The binder covered a patch of a GYD domain-containing protein from Halobacteria where a helical stretch lies beside strands and a loop, presenting both nonpolar and charged side chains. The binder was a 63-residue minibinder that met this surface with two helices.

Target sequence: MPTYVTLWNFTPEGAKTVQDSPSNLDRVADRFQELGGELREYYLLMGQYDSVSICDFPDDQTAAQAVLSVLEEGNATAETLRGFTGEEFAKMVDDMA

Starting binder: SPEEGLSPAEIDELRLLQKLVYFEYVSQYGDEMSDEEIEAFREEAKQMTIEEARARLAELRAQ

Predicted complex (target, then binder):
């Protein structure tokens, strides 16, 4: 199942309610499962991004729908990256001429 | 620069403290602030020294 890495920043509105993040994260994880995906990991970050999520979704359209569902809440902005595992990367290297 | 002279571990601590100051302040006062004021405070927090961030976080948590 394809992996997606999303880098999040809280909007000013979202920053007002950071203490609600654990329960909000549970709801988001449930929503992602309903879409056929999985929220595998989530980290609060130091530096320019506030957090990162590591997710699996069946395709790009589902991943986009999942991210848009979070964006509609108005509490965060997102940058989503299609990721490849170390094993997938090794296979790509093996196929190089 | 507030990171000048700090070890890698101290830089990690500073960046976390600055972020915690931002979250704590906006959690307490954000409803009285415009978006622009919140963003300006975020930039202000990024300029705090480790001592300033520690003191400010302690002050915010005592309220």
């Amino acid at each position: 199942m394809p992996t997606y890495v999303t880098l999040w920043n809280f909007t000013p509105e979202g920053a007002k309610t950071v203490q609600d993040s654990p329960s909000n994260l549970d709801r988001v994880a449930d929503r992602f499962q309903e879409l056929g995906g999985e929220l595998r990991e989530y980290y609060l970050l130091m530096g320019q991004y506030d957090s990162v999520s590591i997710c699996d979704f069946p395709d790009d359209q589902t991943a986009a729908q999942a991210v848009l569902s979070v964006l509609e809440e108005g509490n965060a902005t997102a940058e989503t990256l299609r990721g490849f595992t170390g094993e997938e990367f090794a296979k790509m290297v093996d196929d190089m001429a | 620069s507030p990171e000048e002279g700090l070890s890698p571990a101290e830089i990690d601590e500073l960046r976390l403290l600055q972020k915690l100051v931002y979250f704590e302040y906006v959690s307490q006062y954000g409803d009285e602030m415009s978006d622009e004021e919140i963003e300006a405070f975020r930039e202000e927090a990024k300029q705090m020294t480790i001592e300033e961030a520690r003191a400010r976080l302690a002050e915010l948590r005592a309220q």

All structures and binding outcomes described here came from computational prediction, not experiment. Each mutant was compared with the baseline, the best design up to that point.

Val26→Ala, in the binder's first helix, left predicted affinity about the same. Valine had rested against target Ala15 and Lys16, whereas alanine reached only Ala15, suggesting that the Lys16 contact contributed little. Valine was retained.

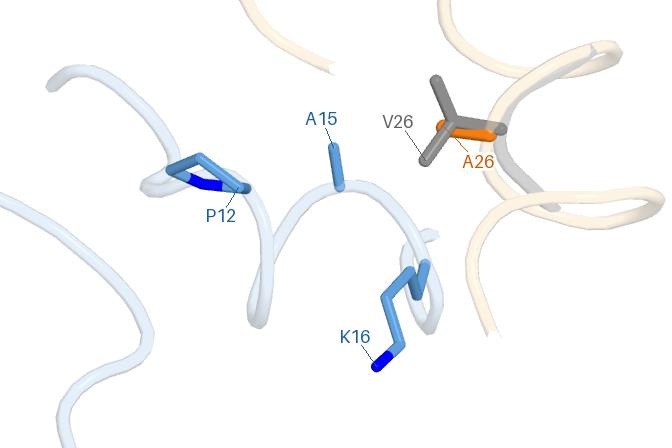
Val26→Ala beside target Pro12, Ala15 and Lys16, with the old side chain gray, the new one orange and target residues blue. In every panel, a dashed line is a polar contact in that particular model; only those that persist from model to model count as bonds in the text.

With Gly30→Tyr, the design ranked lower. Glycine had only grazed target Lys16, and the mutant could not be placed reliably on the target. A side chain here may crowd its surroundings or disfavor a backbone shape that glycine permits.

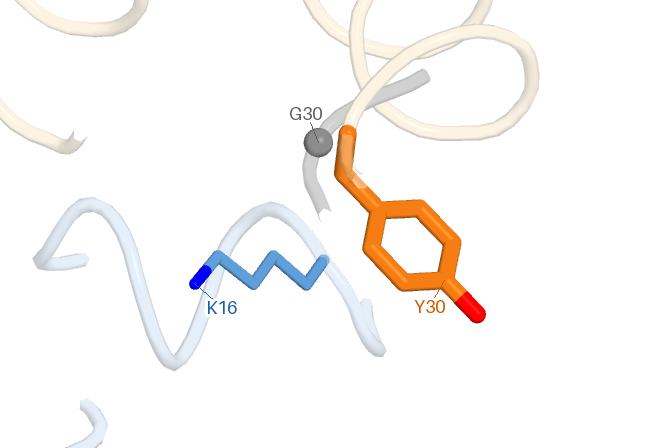
Gly30→Tyr near target Lys16.

Asp12→Trp underperformed in silico. Both the aspartate and the tryptophan lay against Met46 in the target's loop, so the contacts did not explain the decline. A large aromatic ring beside methionine was not in itself an advantage.

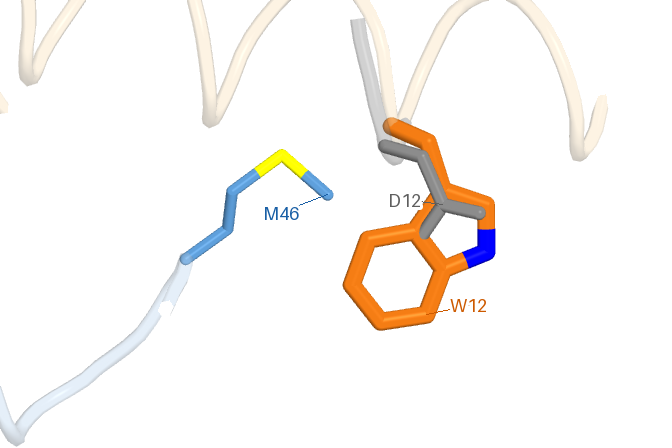
Asp12→Trp near target Met46.

Predicted affinity fell with Leu16→Lys. The binder's leucine had made a nonpolar contact with target Met46, and with lysine the binding arrangement became uncertain. A charged side chain was probably a poor partner for the methionine.

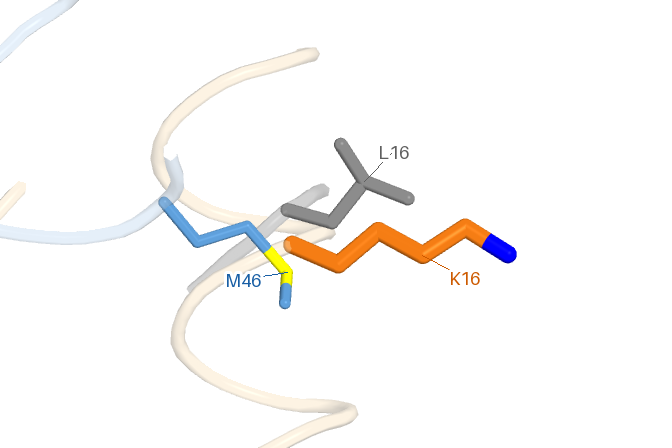
Leu16→Lys near target Met46.

For Lys19→Arg, the modelled interface deteriorated. The binder's lysine had formed a salt bridge with target Asp50 and hydrogen bonds to the backbone of Leu45, Gly47 and Tyr49. Arginine kept the charge but yielded no dependable model of the complex, perhaps because its broad guanidinium group could not fit the same polar arrangement.

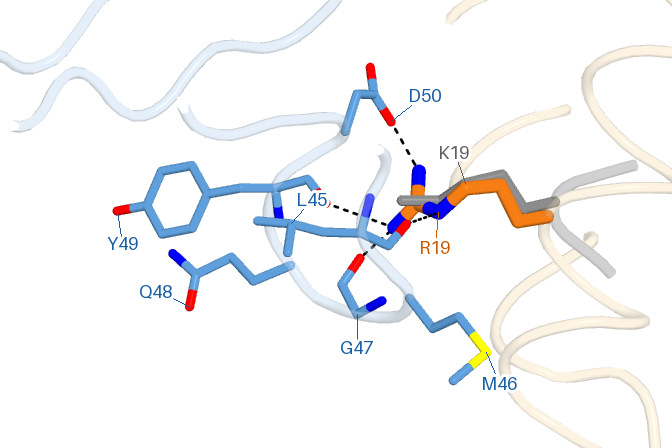
Lys19→Arg beside the target segment from Leu45 to Asp50.

Gly30→Leu ranked far lower. Glycine's faint contact with target Lys16 gave way to an uncertain placement of the whole binder. Since both an aromatic and an aliphatic replacement had fared poorly, this position appeared to suit glycine's small size or flexibility.

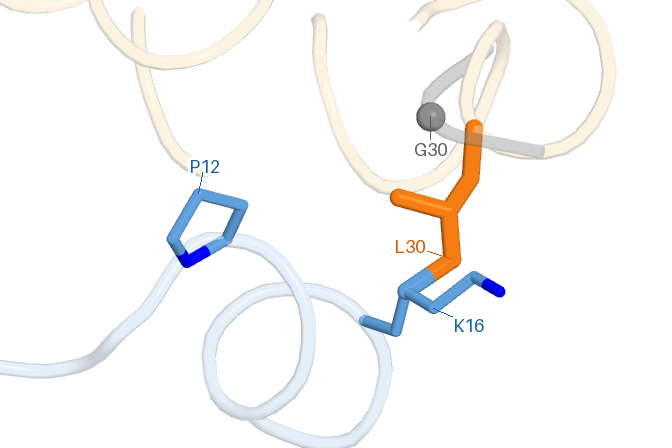
Gly30→Leu near target Pro12 and Lys16.

Predicted affinity rose with Ser27→Val. Serine had only skimmed target Ala15, Lys16 and Gln19, while valine settled against Gln19, plausibly filling the space better with its branched, nonpolar side chain.

Other contacts shifted too. Binder Lys19 gained contact with target Met46 and lost its hydrogen bond to the Leu45 backbone, and binder Arg42 formed hydrogen bonds to target Asn9 and the Gln48 backbone. The benefit may therefore have been partly indirect. This mutant became the baseline.

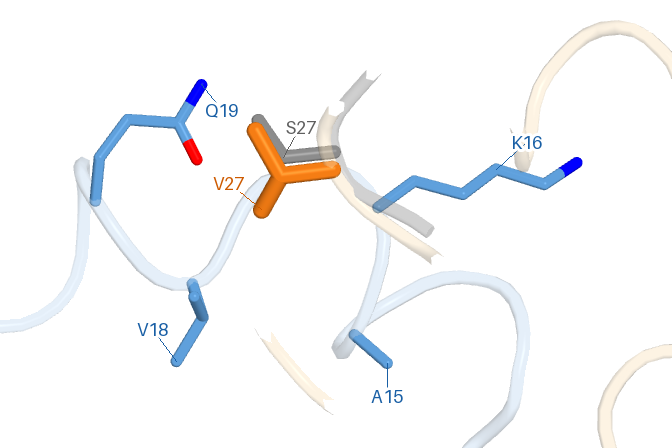
Ser27→Val among target Ala15, Lys16, Val18 and Gln19.

On that background, Tyr22→Trp underperformed in silico by a wide margin. Tryptophan kept tyrosine's contact with target Ala15 and also reached Phe10. However, binder Phe23 lost a contact with target Asp50, and binder Arg42 traded its hydrogen bond to the Gln48 backbone for one to the Phe10 backbone. The larger ring may have pushed its neighbors out of position.

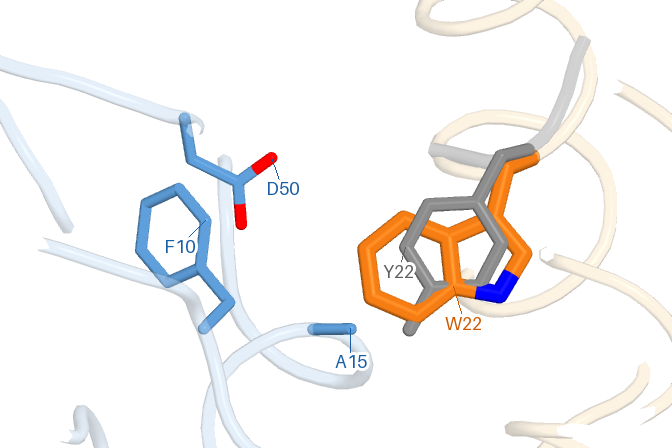
Tyr22→Trp near target Phe10, Ala15 and Asp50.

Val26→Ala, now in the presence of Val27, left the ranking essentially unchanged. Alanine again touched target Ala15 but not Lys16. Binder Asp31 formed a salt bridge with that lysine, and binder Lys19 lay against target Leu45 and regained the hydrogen bond to its backbone. These additions brought no net advantage, so Val26 stayed.

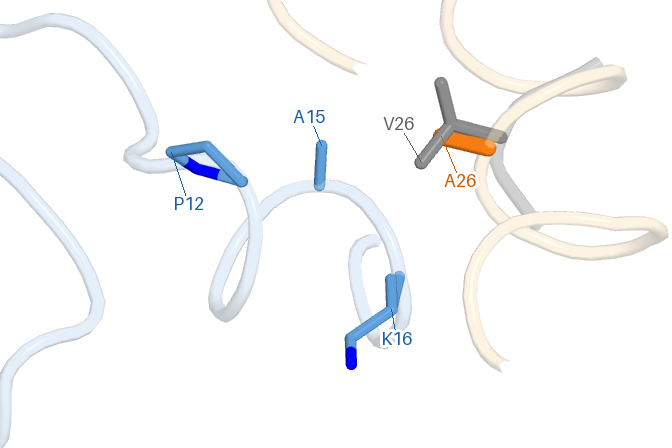
Val26→Ala near target Pro12, Ala15 and Lys16.

With Lys19→Trp, predicted affinity was far higher. The binder's lysine had touched target Met46, hydrogen-bonded to the Gly47 and Tyr49 backbone and paired with Asp50. Tryptophan gave up those polar interactions and lay against Leu44 and Met46. Burying a broad ring on these nonpolar side chains probably outweighed bonds for which water competes, an option that the charged arginine had not offered.

Nearby, binder Arg15 took up contact with target Met46 as binder Asp12 lost it. Binder Phe23 gained target Ala15 and left Asp50, while binder Arg42 lost its bond to Asn9. The baseline now carried both Trp19 and Val27.

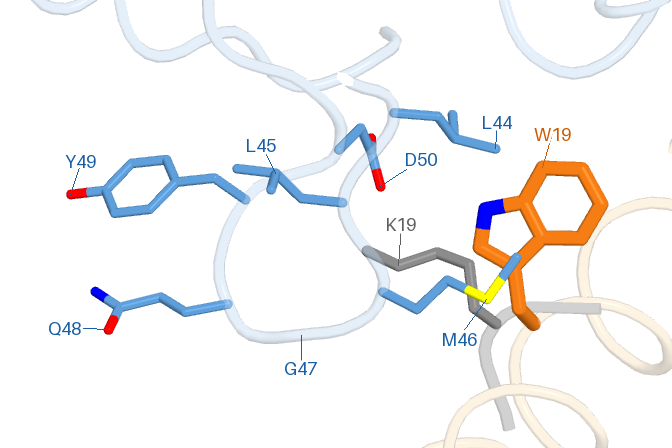
Lys19→Trp beside the target segment from Leu44 to Asp50.

Glu39→Ala, in the binder's second helix, ranked lower. Glutamate had leaned on target Pro12, whereas alanine made no consistent contact with the target. The methylene groups of glutamate probably supplied useful packing despite its charged tip.

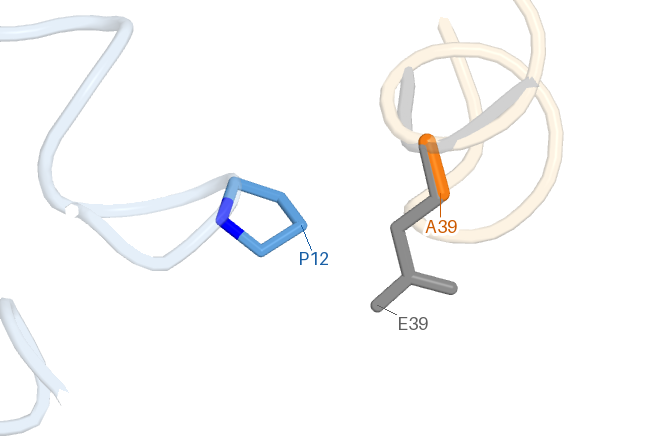
Glu39→Ala near target Pro12.

The modelled interface deteriorated with Phe23→Tyr. Both rings sat against target Phe10, Ala15 and Val18, so no lost contact accounted for the result. The added hydroxyl may have been costly to accommodate in this nonpolar setting.

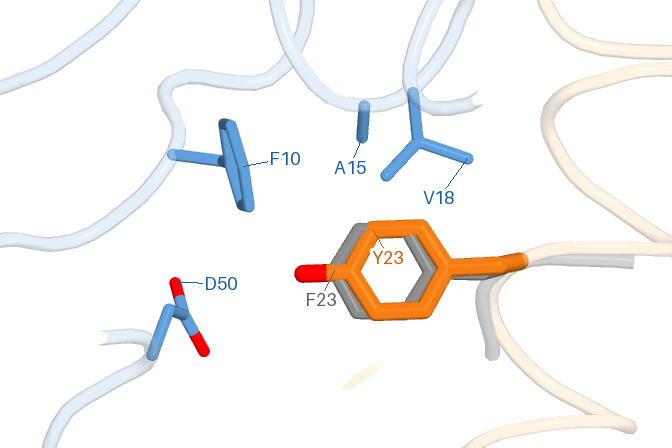
Phe23→Tyr near target Phe10, Ala15, Val18 and Asp50.

Asp31→Leu made predicted affinity fall sharply. Aspartate had only brushed target Lys16, and the leucine mutant had no well-defined position on the target. So faint a contact explained little, although the acid may have offered favorable electrostatics or supported the end of the binder's first helix.

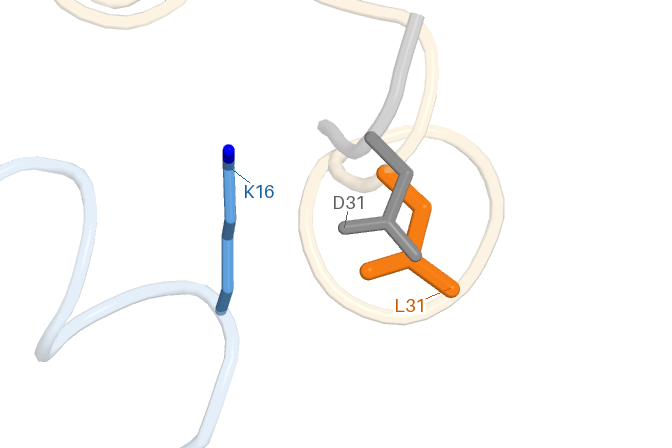
Asp31→Leu near target Lys16.

The Asp35→Ala mutant ranked far lower. Aspartate had rested on target Pro12 from the second helix, and without it the model could not seat the binder with confidence. Lost packing may have contributed, as may the loss of an acid near the helix's N-terminus, where negative charge is often stabilizing.

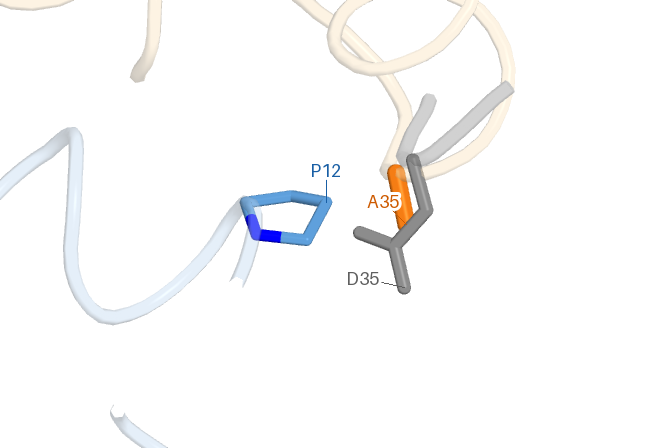
Asp35→Ala near target Pro12.

Predicted affinity was far lower with Phe23→Leu. Phenylalanine had spanned target Phe10, Ala15 and Val18, but leucine left the binding arrangement unresolved. Taken with the tyrosine result, this suggested that the site suited a flat aromatic ring without a polar substituent, and that hydrophobicity alone was insufficient.

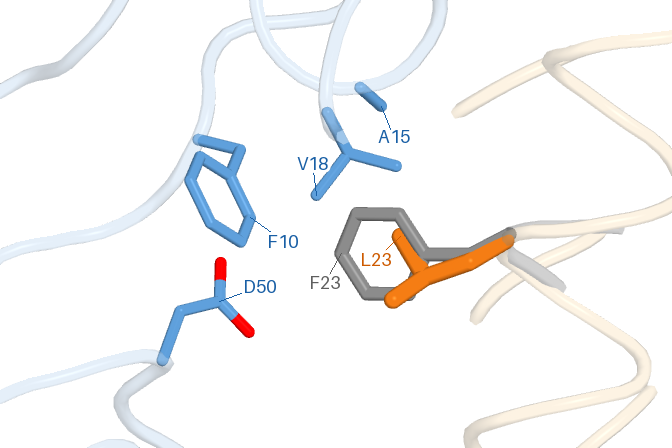
Phe23→Leu near target Phe10, Ala15, Val18 and Asp50.

Val26→Ala, tested alongside Trp19 and Val27, performed about as well as the baseline in silico. Alanine retained target Ala15 and released Lys16, which formed a salt bridge with binder Asp31 and a contact with binder Ile38. Those neighbors may have compensated for the smaller side chain. The substitution was not carried forward.

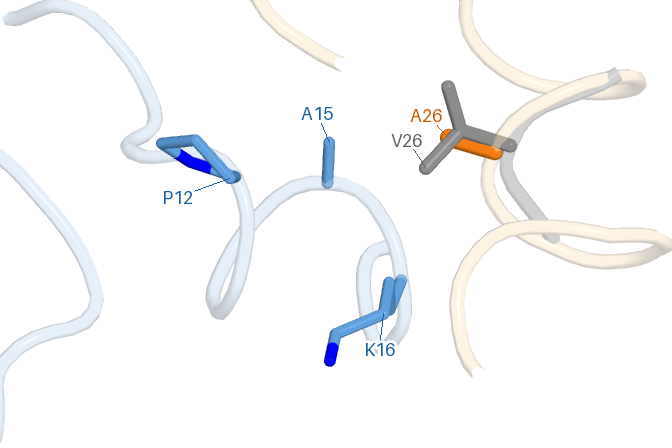
Val26→Ala close to target Pro12, Ala15 and Lys16.

The best design overall was Lys19→Trp/Ser27→Val. It ranked far higher than the starting binder, and its interface was predicted with confidence.

Final binder: SPEEGLSPAEIDELRLLQWLVYFEYVVQYGDEMSDEEIEAFREEAKQMTIEEARARLAELRAQ

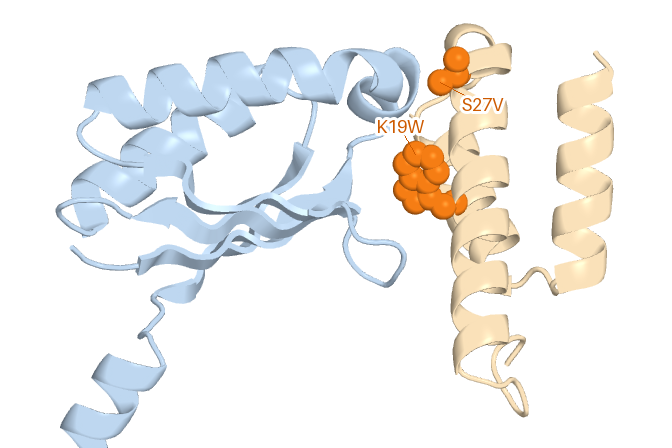
The whole final complex, with the target pale blue, the binder pale orange and the side chains that differ from the start as orange spheres.

Against this target, the predictions favored nonpolar coverage of two areas. At target Leu44 and Met46, they preferred tryptophan to lysine or arginine at binder position 19, with Leu16 and Arg15 also against the methionine. At target Phe10, Ala15 and Val18, they preferred phenylalanine at binder position 23, flanked by Tyr22 and either valine or alanine at 26. Valine was favored over serine at 27, although its contact with target Gln19 was not evident in the final model.

On the second helix, the predictions favored keeping Asp35 and Glu39, which covered target Pro12 together with Ile38. Binder Arg42 supplied a salt bridge to target Asp50, but neither it nor Ile38 or Arg15 was varied. The changes to avoid, by these predictions, were tryptophan at binder position 12 or 22, lysine at 16, tyrosine or leucine at 23 or 30, leucine at 31, and alanine at 35 or 39.